# Nanobody variants against an IucA/IucC-like protein

The target was a bacterial aerobactin siderophore biosynthesis IucA/IucC-like C-terminal domain-containing protein.

Target sequence: MSEEMITREEEQFLNEHFRFFTDQHLQEPVLETVRATDLLSREGIEHVLNDLHLYLDSQSFLTTGSLLGKRFGYYAVTVPIVMMTVFDKFPDVSPGNVEYIRIDENPKWFPKFHLRDKTVSVPGEDREEWIVENMRHLFRDFLQPVLFHIHKTTRISKKVLWENTAIYLYWFYERKLPEWYEGEELEEKRKDFRYIIDELDGEPFGEQKNPFTYFESQPVLPSGARERKCCCLSYRLHEDSTFCKVCPHLKQMENMKK

Starting nanobody, numbered sequentially along the chain: EVQLLESGGGEVQPGGSLRLSCAASGFTLSKYYASWYRQAPGKQREWVSTIFGQRITVYAESVKGRFTISRDNAKNTLYLQMSSLRAEDTAVYYCAASNPRTYSGSQNSADSVDYWGQGTLVTVKP

Computed backbone of the complex, before any changes:
Amino acid sequence: MSEEMITREEEQFLNEHFRFFTDQHLQEPVLETVRATDLLSREGIEHVLNDLHLYLDSQSFLTTGSLLGKRFGYYAVTVPIVMMTVFDKFPDVSPGNVEYIRIDENPKWFPKFHLRDKTVSVPGEDREEWIVENMRHLFRDFLQPVLFHIHKTTRISKKVLWENTAIYLYWFYERKLPEWYEGEELEEKRKDFRYIIDELDGEPFGEQKNPFTYFESQPVLPSGARERKCCCLSYRLHEDSTFCKVCPHLKQMENMKK
Amino acid sequence: EVQLLESGGGEVQPGGSLRLSCAASGFTLSKYYASWYRQAPGKQREWVSTIFGQRITVYAESVKGRFTISRDNAKNTLYLQMSSLRAEDTAVYYCAASNPRTYSGSQNSADSVDYWGQGTLVTVKP
Repeated sequence: MSEEMITREEEQFLNEHFRFFTDQHLQEPVLETVRATDLLSREGIEHVLNDLHLYLDSQSFLTTGSLLGKRFGYYAVTVPIVMMTVFDKFPDVSPGNVEYIRIDENPKWFPKFHLRDKTVSVPGEDREEWIVENMRHLFRDFLQPVLFHIHKTTRISKKVLWENTAIYLYWFYERKLPEWYEGEELEEKRKDFRYIIDELDGEPFGEQKNPFTYFESQPVLPSGARERKCCCLSYRLHEDSTFCKVCPHLKQMENMKK
Repeated sequence: EVQLLESGGGEVQPGGSLRLSCAASGFTLSKYYASWYRQAPGKQREWVSTIFGQRITVYAESVKGRFTISRDNAKNTLYLQMSSLRAEDTAVYYCAASNPRTYSGSQNSADSVDYWGQGTLVTVKP
């Protein structure tokens, strides 16, 4: 199989819509760089969590762990999975190739995802084989170990951490893609989602069972978003004291107002 | 015969508007990534805007907010609506089509362009 490159126009698309780092940012002061290789050890995760905990002035390590998990879940969907479905390209997500770069743009902790090497793989004759191999690279070999260390360090449940990714996976295929595609082309693009949810067991995700399948049973809210089963704890960060729009606590609060 | 034919160029005052059209023949434009490029005198051709899929649009920073790319699949035609035009927008504008499955091994998307138009001149008067 020949190697291919992500084009600069494709990178600009990712930057405009998501938290993707491009060469245009090299002119800006870098406040922090987190290398993905540092996330694959308990010591490295503990260091990142401690620094983030202090930076956020957070009420608890559970909240800090949840936020970190949300960021990594966001990146996993909005860069490699978006590239897969939209461009038929999958980046090298090996830890040596991935960085998270925070630039001086606002005080919110939300680094940009950076690929050092811009080489991508493209599907061969068997797209499903290409998808499952890349799910192993992205989840089994990368995100799952990161989430495991966050779980062990903070005691936040793995179910909350996986749901922090599931919200973005479902959002992308159910709500973001229809902004760009309709009719038969939308259905064709959504085949990747159907494969990931309906056909894969837990092995590509490093788990005993597929951690995303259950989320399809969650109620769809009037906004079109699916309601979370587990609270993401973001409301405990004083600067962001509102519940997220999909929080299960919203029903409890609405009932208290009666 | 495959052809891309641009039209709509001309002279305009600063702050003015123009709408460029690019009629494709001999192939189905909607199956391609469709782009506008421009080349000012003495400069290299530069990318302006691309439309991916049905409605994914992306713009060079210098034109974002002022230019709008669109495509009419029934007419097999690409458009560029230009507004708030500036002297630095003076250039020959080229329509381009790229097969999304053409691999160049390059980050420069122009290297994978299959078809180029002949260009239409836009002049913004000082």

All structures and outcomes here were predicted by computation, and none was checked experimentally.

## The CDR2 strand and the CDR3 loop

Round 1 tested T57→R on the binder, and predicted affinity fell sharply relative to the parent, meaning the best design so far. T57 had only grazed target E16 and H17, and with arginine the model could not place the binder reliably. The long side chain may not have fitted, but the contacts did not establish a cause.

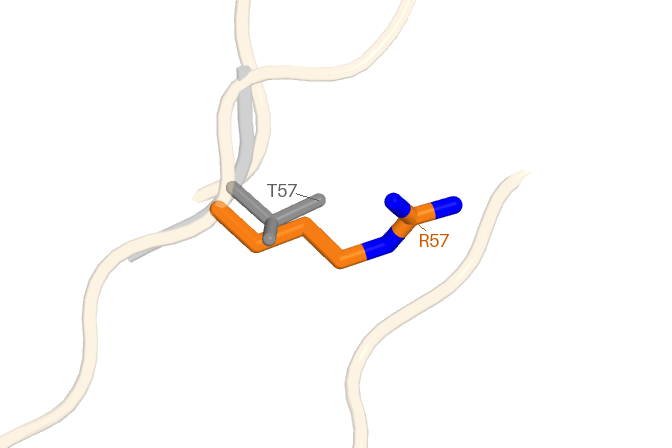
Binder T57→R, with the old side chain gray and the new one orange; target residues, blue in other close-ups, were too distant to draw. The close-ups each come from a single predicted structure, whose polar contacts are dashed; the text follows the consensus of the predictions, so the two can differ.

Introduced in round 2, Y103→I/S106→T impaired predicted binding. Binder Y103 had rested against target E4 and V122, whereas isoleucine just brushed target M5, and T106 lost the serine's faint contacts. Hydrogen bonds from the binder's S104 and G105 backbone to target E4 also disappeared, suggesting that the loop had loosened.

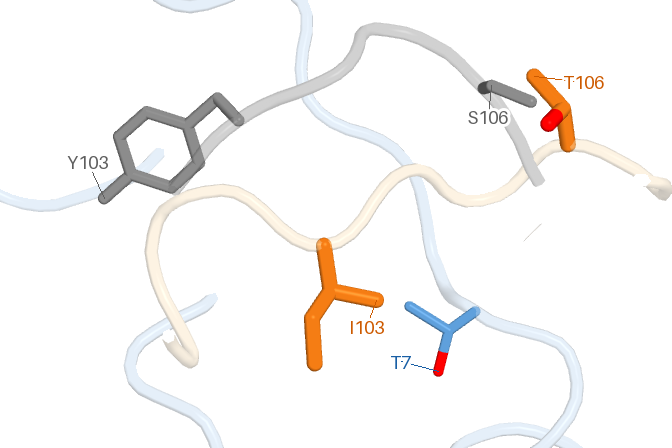
Y103→I/S106→T near target T7, with the old binder overlaid on the new pose.

The prediction for round 3 placed T57→R/G105→N far below the parent. Binder G105 had hydrogen-bonded to target E4 through its backbone, but the variant gave no dependable complex. Because T57→R alone had done the same, the asparagine's effect could not be judged.

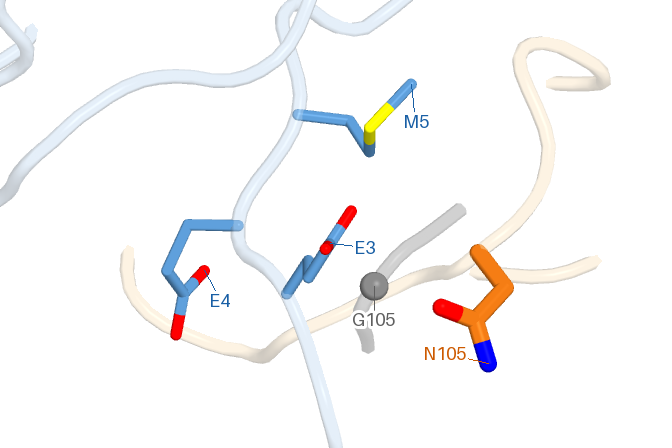
G105→N beside target E3, E4 and M5.

Round 4 tested Q54→L/S106→F, and predicted affinity dropped steeply, with no trustworthy pose. Binder Q54 had hydrogen-bonded to target E185 and the backbone of E182, which a leucine side chain cannot do. Phenylalanine added bulk where S106 had skimmed target M5 and T7, so either mutation could have been responsible.

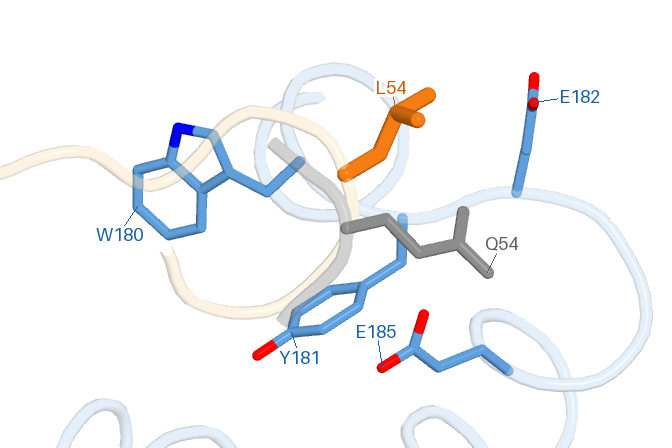
Q54→L with target W180, Y181, E182 and E185.

In round 5, T50→K/I56→Y severely impaired modelled binding and left the binder's placement uncertain. Binder I56 had nestled among target F13, W180 and Y181, an aromatic patch that tyrosine may have crowded. Lysine might have complemented target E9, which T50 had lightly touched, but its effect was not isolated.

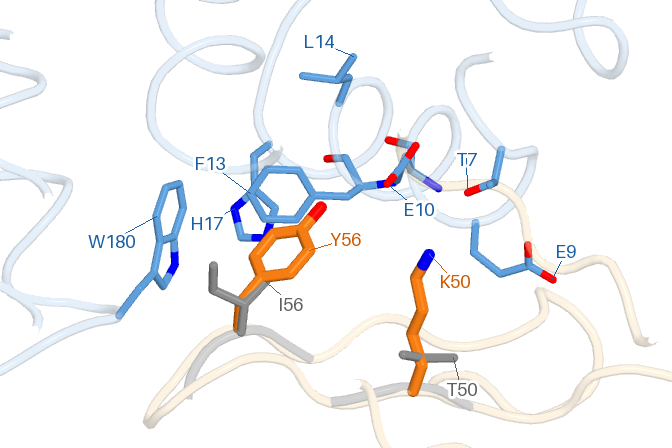
T50→K/I56→Y laid onto the earlier pose, among target residues including E9, F13 and W180.

Round 6 put Y59→F about level with the parent in the predictions, and it was not kept. Binder Y59, in CDR2, had made a backbone hydrogen bond to target Q12, while F59 only grazed Q12 and E16. Neither that bond nor the tyrosine hydroxyl appeared essential.

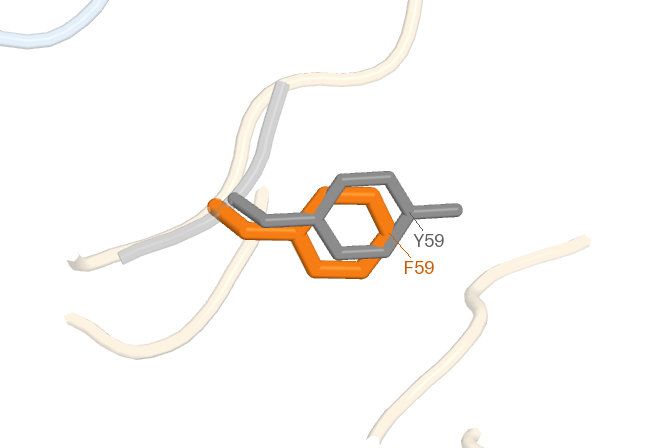
Y59→F, with no target residue near enough to draw.

With S104→Y in round 7, predicted affinity decreased. The new CDR3 tyrosine lay against target E4, but the backbone hydrogen bonds from binder positions 104 and 105 to E4 were lost. Binder Y103 also left target E4 and V122 for T7 and E9, so the larger side chain seemed to have rearranged the loop.

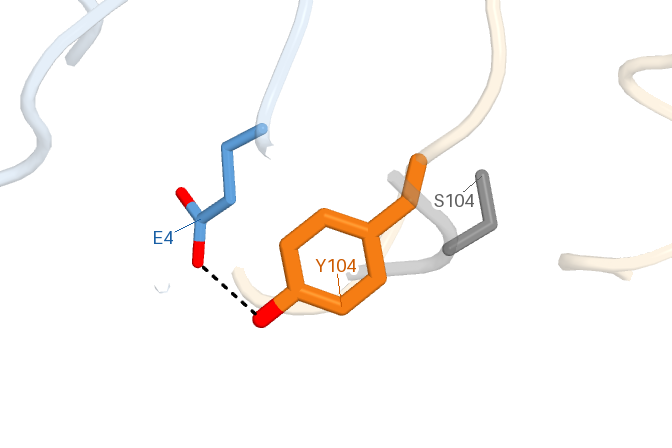
S104→Y next to target E4.

Introducing I56→V/S109→T in round 8 weakened predicted binding, leaving the starting design as the parent. Valine kept the aromatic contacts and added target V86. Threonine lost the serine's hydrogen bond to target E9 and its contact with T7, while binder Y103 and S104 lost contacts with target E4. This pointed toward CDR3, although the mutations were not separated.

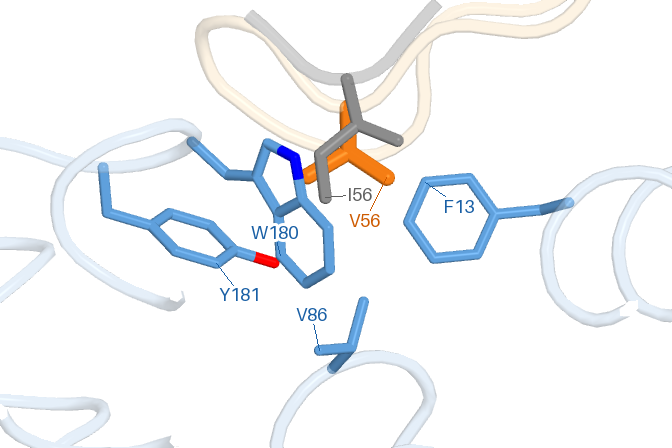
I56→V among target F13, V86, W180 and Y181.

## CDR3 and the target's N-terminal stretch

For round 9, the prediction placed Y103→R/S109→W far above the parent, and the variant became the new parent. The pose shifted: binder R103 lay against target S2, and W109 only brushed target R8. Binder Y33, in CDR1, gained packing against target E10 and F87 and a hydrogen bond to E10, while binder Q54 and R55 gave up some hydrogen bonding. Arginine plausibly suited this glutamate-rich stretch, but the mutated residues' own contacts did not explain so large a gain, and neither could be credited alone.

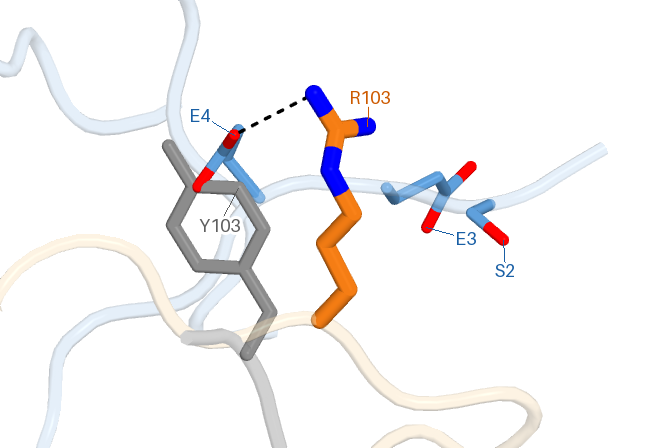
Y103→R near target S2, E3 and E4, with the old binder overlaid on the new pose.

Round 10 tested T102→S/R103→Y, and predicted affinity fell far below the new parent's. Binder T102 had formed a backbone-to-backbone hydrogen bond with target M5 and leaned on T7, whereas serine held no lasting contact. The restored tyrosine hydrogen-bonded to target E9, but the pose moved again and binder Y33 lost its packing against target E10 and F87. W109 was evidently not enough to preserve the gain through these mutations.

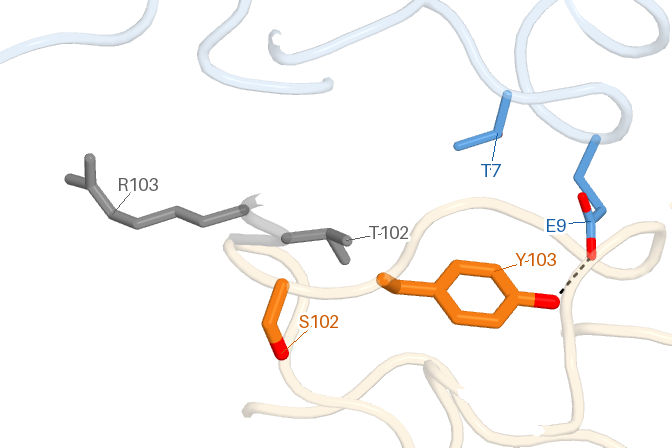
T102→S/R103→Y near target T7 and E9, with the old binder overlaid on the new pose.

## Around the target helix bearing E9 and F13

Introduced alone in round 11, V58→I improved predicted binding and was carried forward. This CDR2 position kept its contacts with target Q12, F13 and E16 and now also reached E9. The extra carbon probably filled space along the helix face while preserving valine's branched shape.

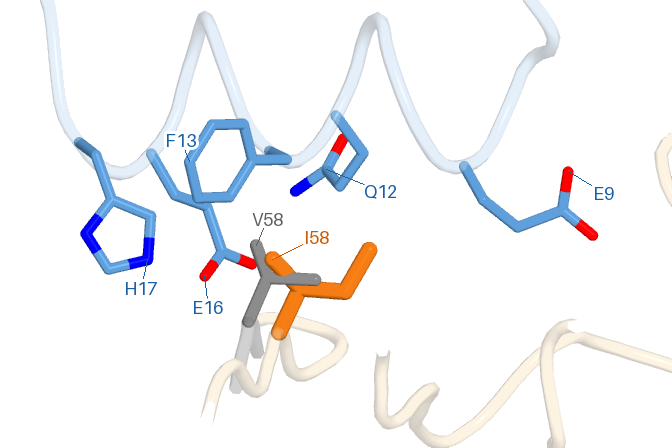
V58→I against target E9, Q12, F13, E16 and H17.

Round 12 ranked T102→N/N108→V above the parent in the predictions, and both mutations were kept. Binder N102 made a backbone hydrogen bond to target E4 in place of the threonine's contacts with M5 and T7, while V108 had no persistent partner. Binder R103 moved from target S2 to T7, and binder Q54 regained its hydrogen bond to target E185. The benefit may therefore have been indirect, and it could not be assigned to one mutation.

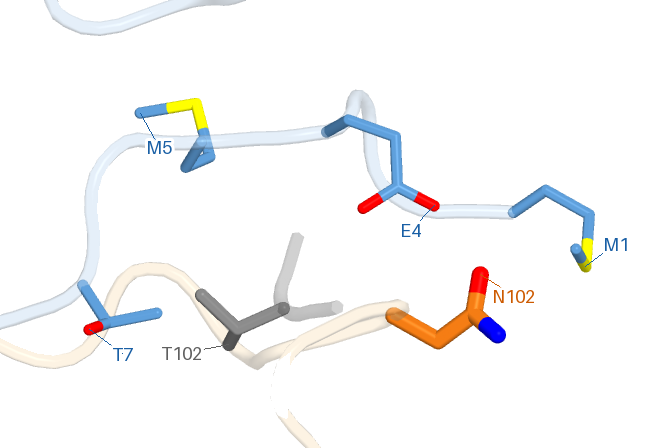
T102→N with target M1, E4, M5 and T7.

With W109→E in round 13, predicted affinity decreased. By then the binder's tryptophan lay across target R8, E9 and Q12, and glutamate retained only R8. Losing the broad ring, and bringing a negative charge near target E9, were both plausible costs.

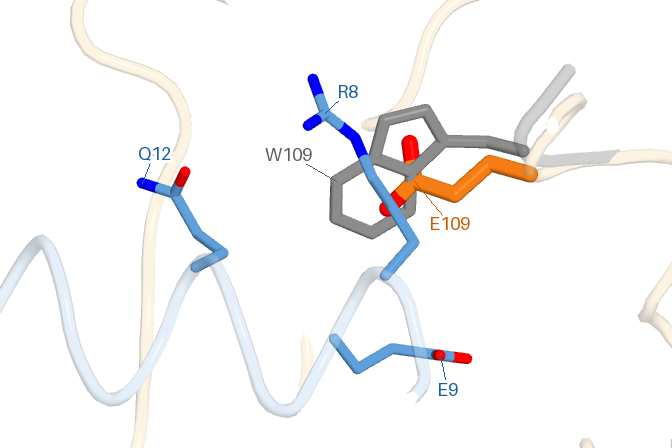
W109→E beside target R8, E9 and Q12.

In round 14, F52→L had essentially no effect on predicted binding and was not kept. The CDR2 leucine retained target E9 and F87 and traded F13 for E10. Binder Q54 lost its hydrogen bond to target E185, and binder I56 its contact with target Y181, without an evident net penalty. A sizeable hydrophobic side chain seemed sufficient here.

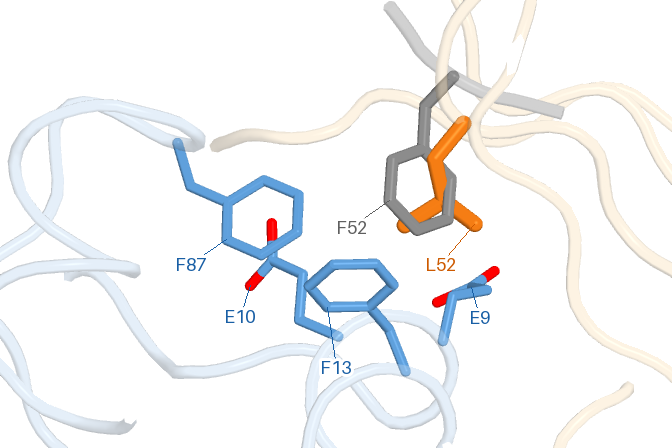
F52→L among target E9, E10, F13 and F87.

## The patches around target W180 and E4

The prediction for round 15 placed R55→L/R101→K far below the parent. Binder R55 had hydrogen-bonded to the backbone of target P178, E179 and Y181 and formed a salt bridge with E182. Leucine was left with packing and a backbone hydrogen bond at target W180. Binder R101 had pressed against target E4 and V122, whereas lysine scarcely reached E4. Arginine suits exposed carbonyls at a helix end, so losing R55 was a likely cost, though the pair was not separated.

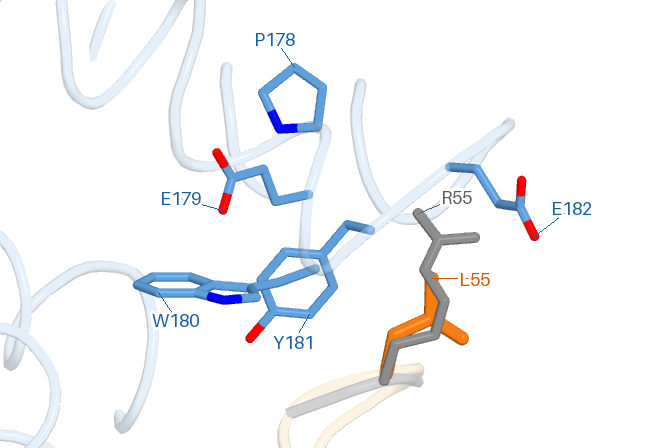
R55→L with target P178 through E182.

## The whole interface

The best design overall came from round 12 and carried V58→I/T102→N/Y103→R/N108→V/S109→W. Its predicted binding was far better than the start's, and its interface was modelled with confidence.

Sequence: EVQLLESGGGEVQPGGSLRLSCAASGFTLSKYYASWYRQAPGKQREWVSTIFGQRITIYAESVKGRFTISRDNAKNTLYLQMSSLRAEDTAVYYCAASNPRNRSGSQVWADSVDYWGQGTLVTVKP

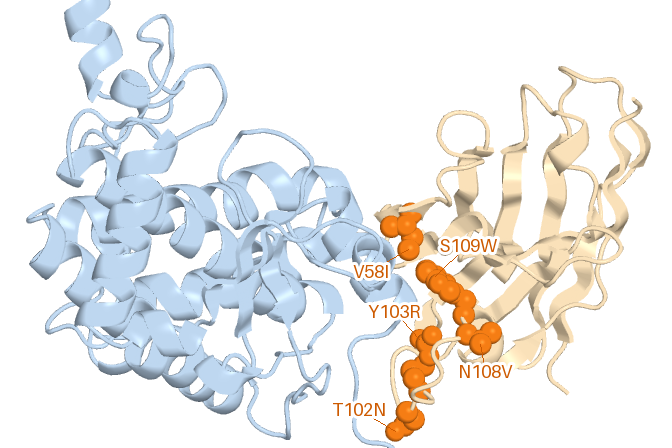
The final complex, with the target pale blue, the binder pale orange and the side chains changed from the start as orange spheres.

The predictions favored a hydrophobic CDR2 center over target F13 and its neighbors: phenylalanine or leucine at binder position 52 and isoleucine at 56 and 58. Polar binder residues met the surrounding target glutamates, with Y33 at E10, Q54 at E185, R55 at E182 and the adjoining backbone, and framework K64 at E16. In CDR3, the favored combination set R101 and the N102 backbone against target E4, R103 in a salt bridge with target E9, and the broad W109 ring across the helix. Several of these preferences rested on paired mutations, and those for Y33 and K64 on contacts alone.

On the binder, the predictions argued against arginine at 57, glutamate at 109 and, in the starting pose, tyrosine at 104. With less certainty about the individual mutation, they also disfavored a large aromatic at 56 and leucine in place of the hydrogen-bonding side chains at 54 and 55.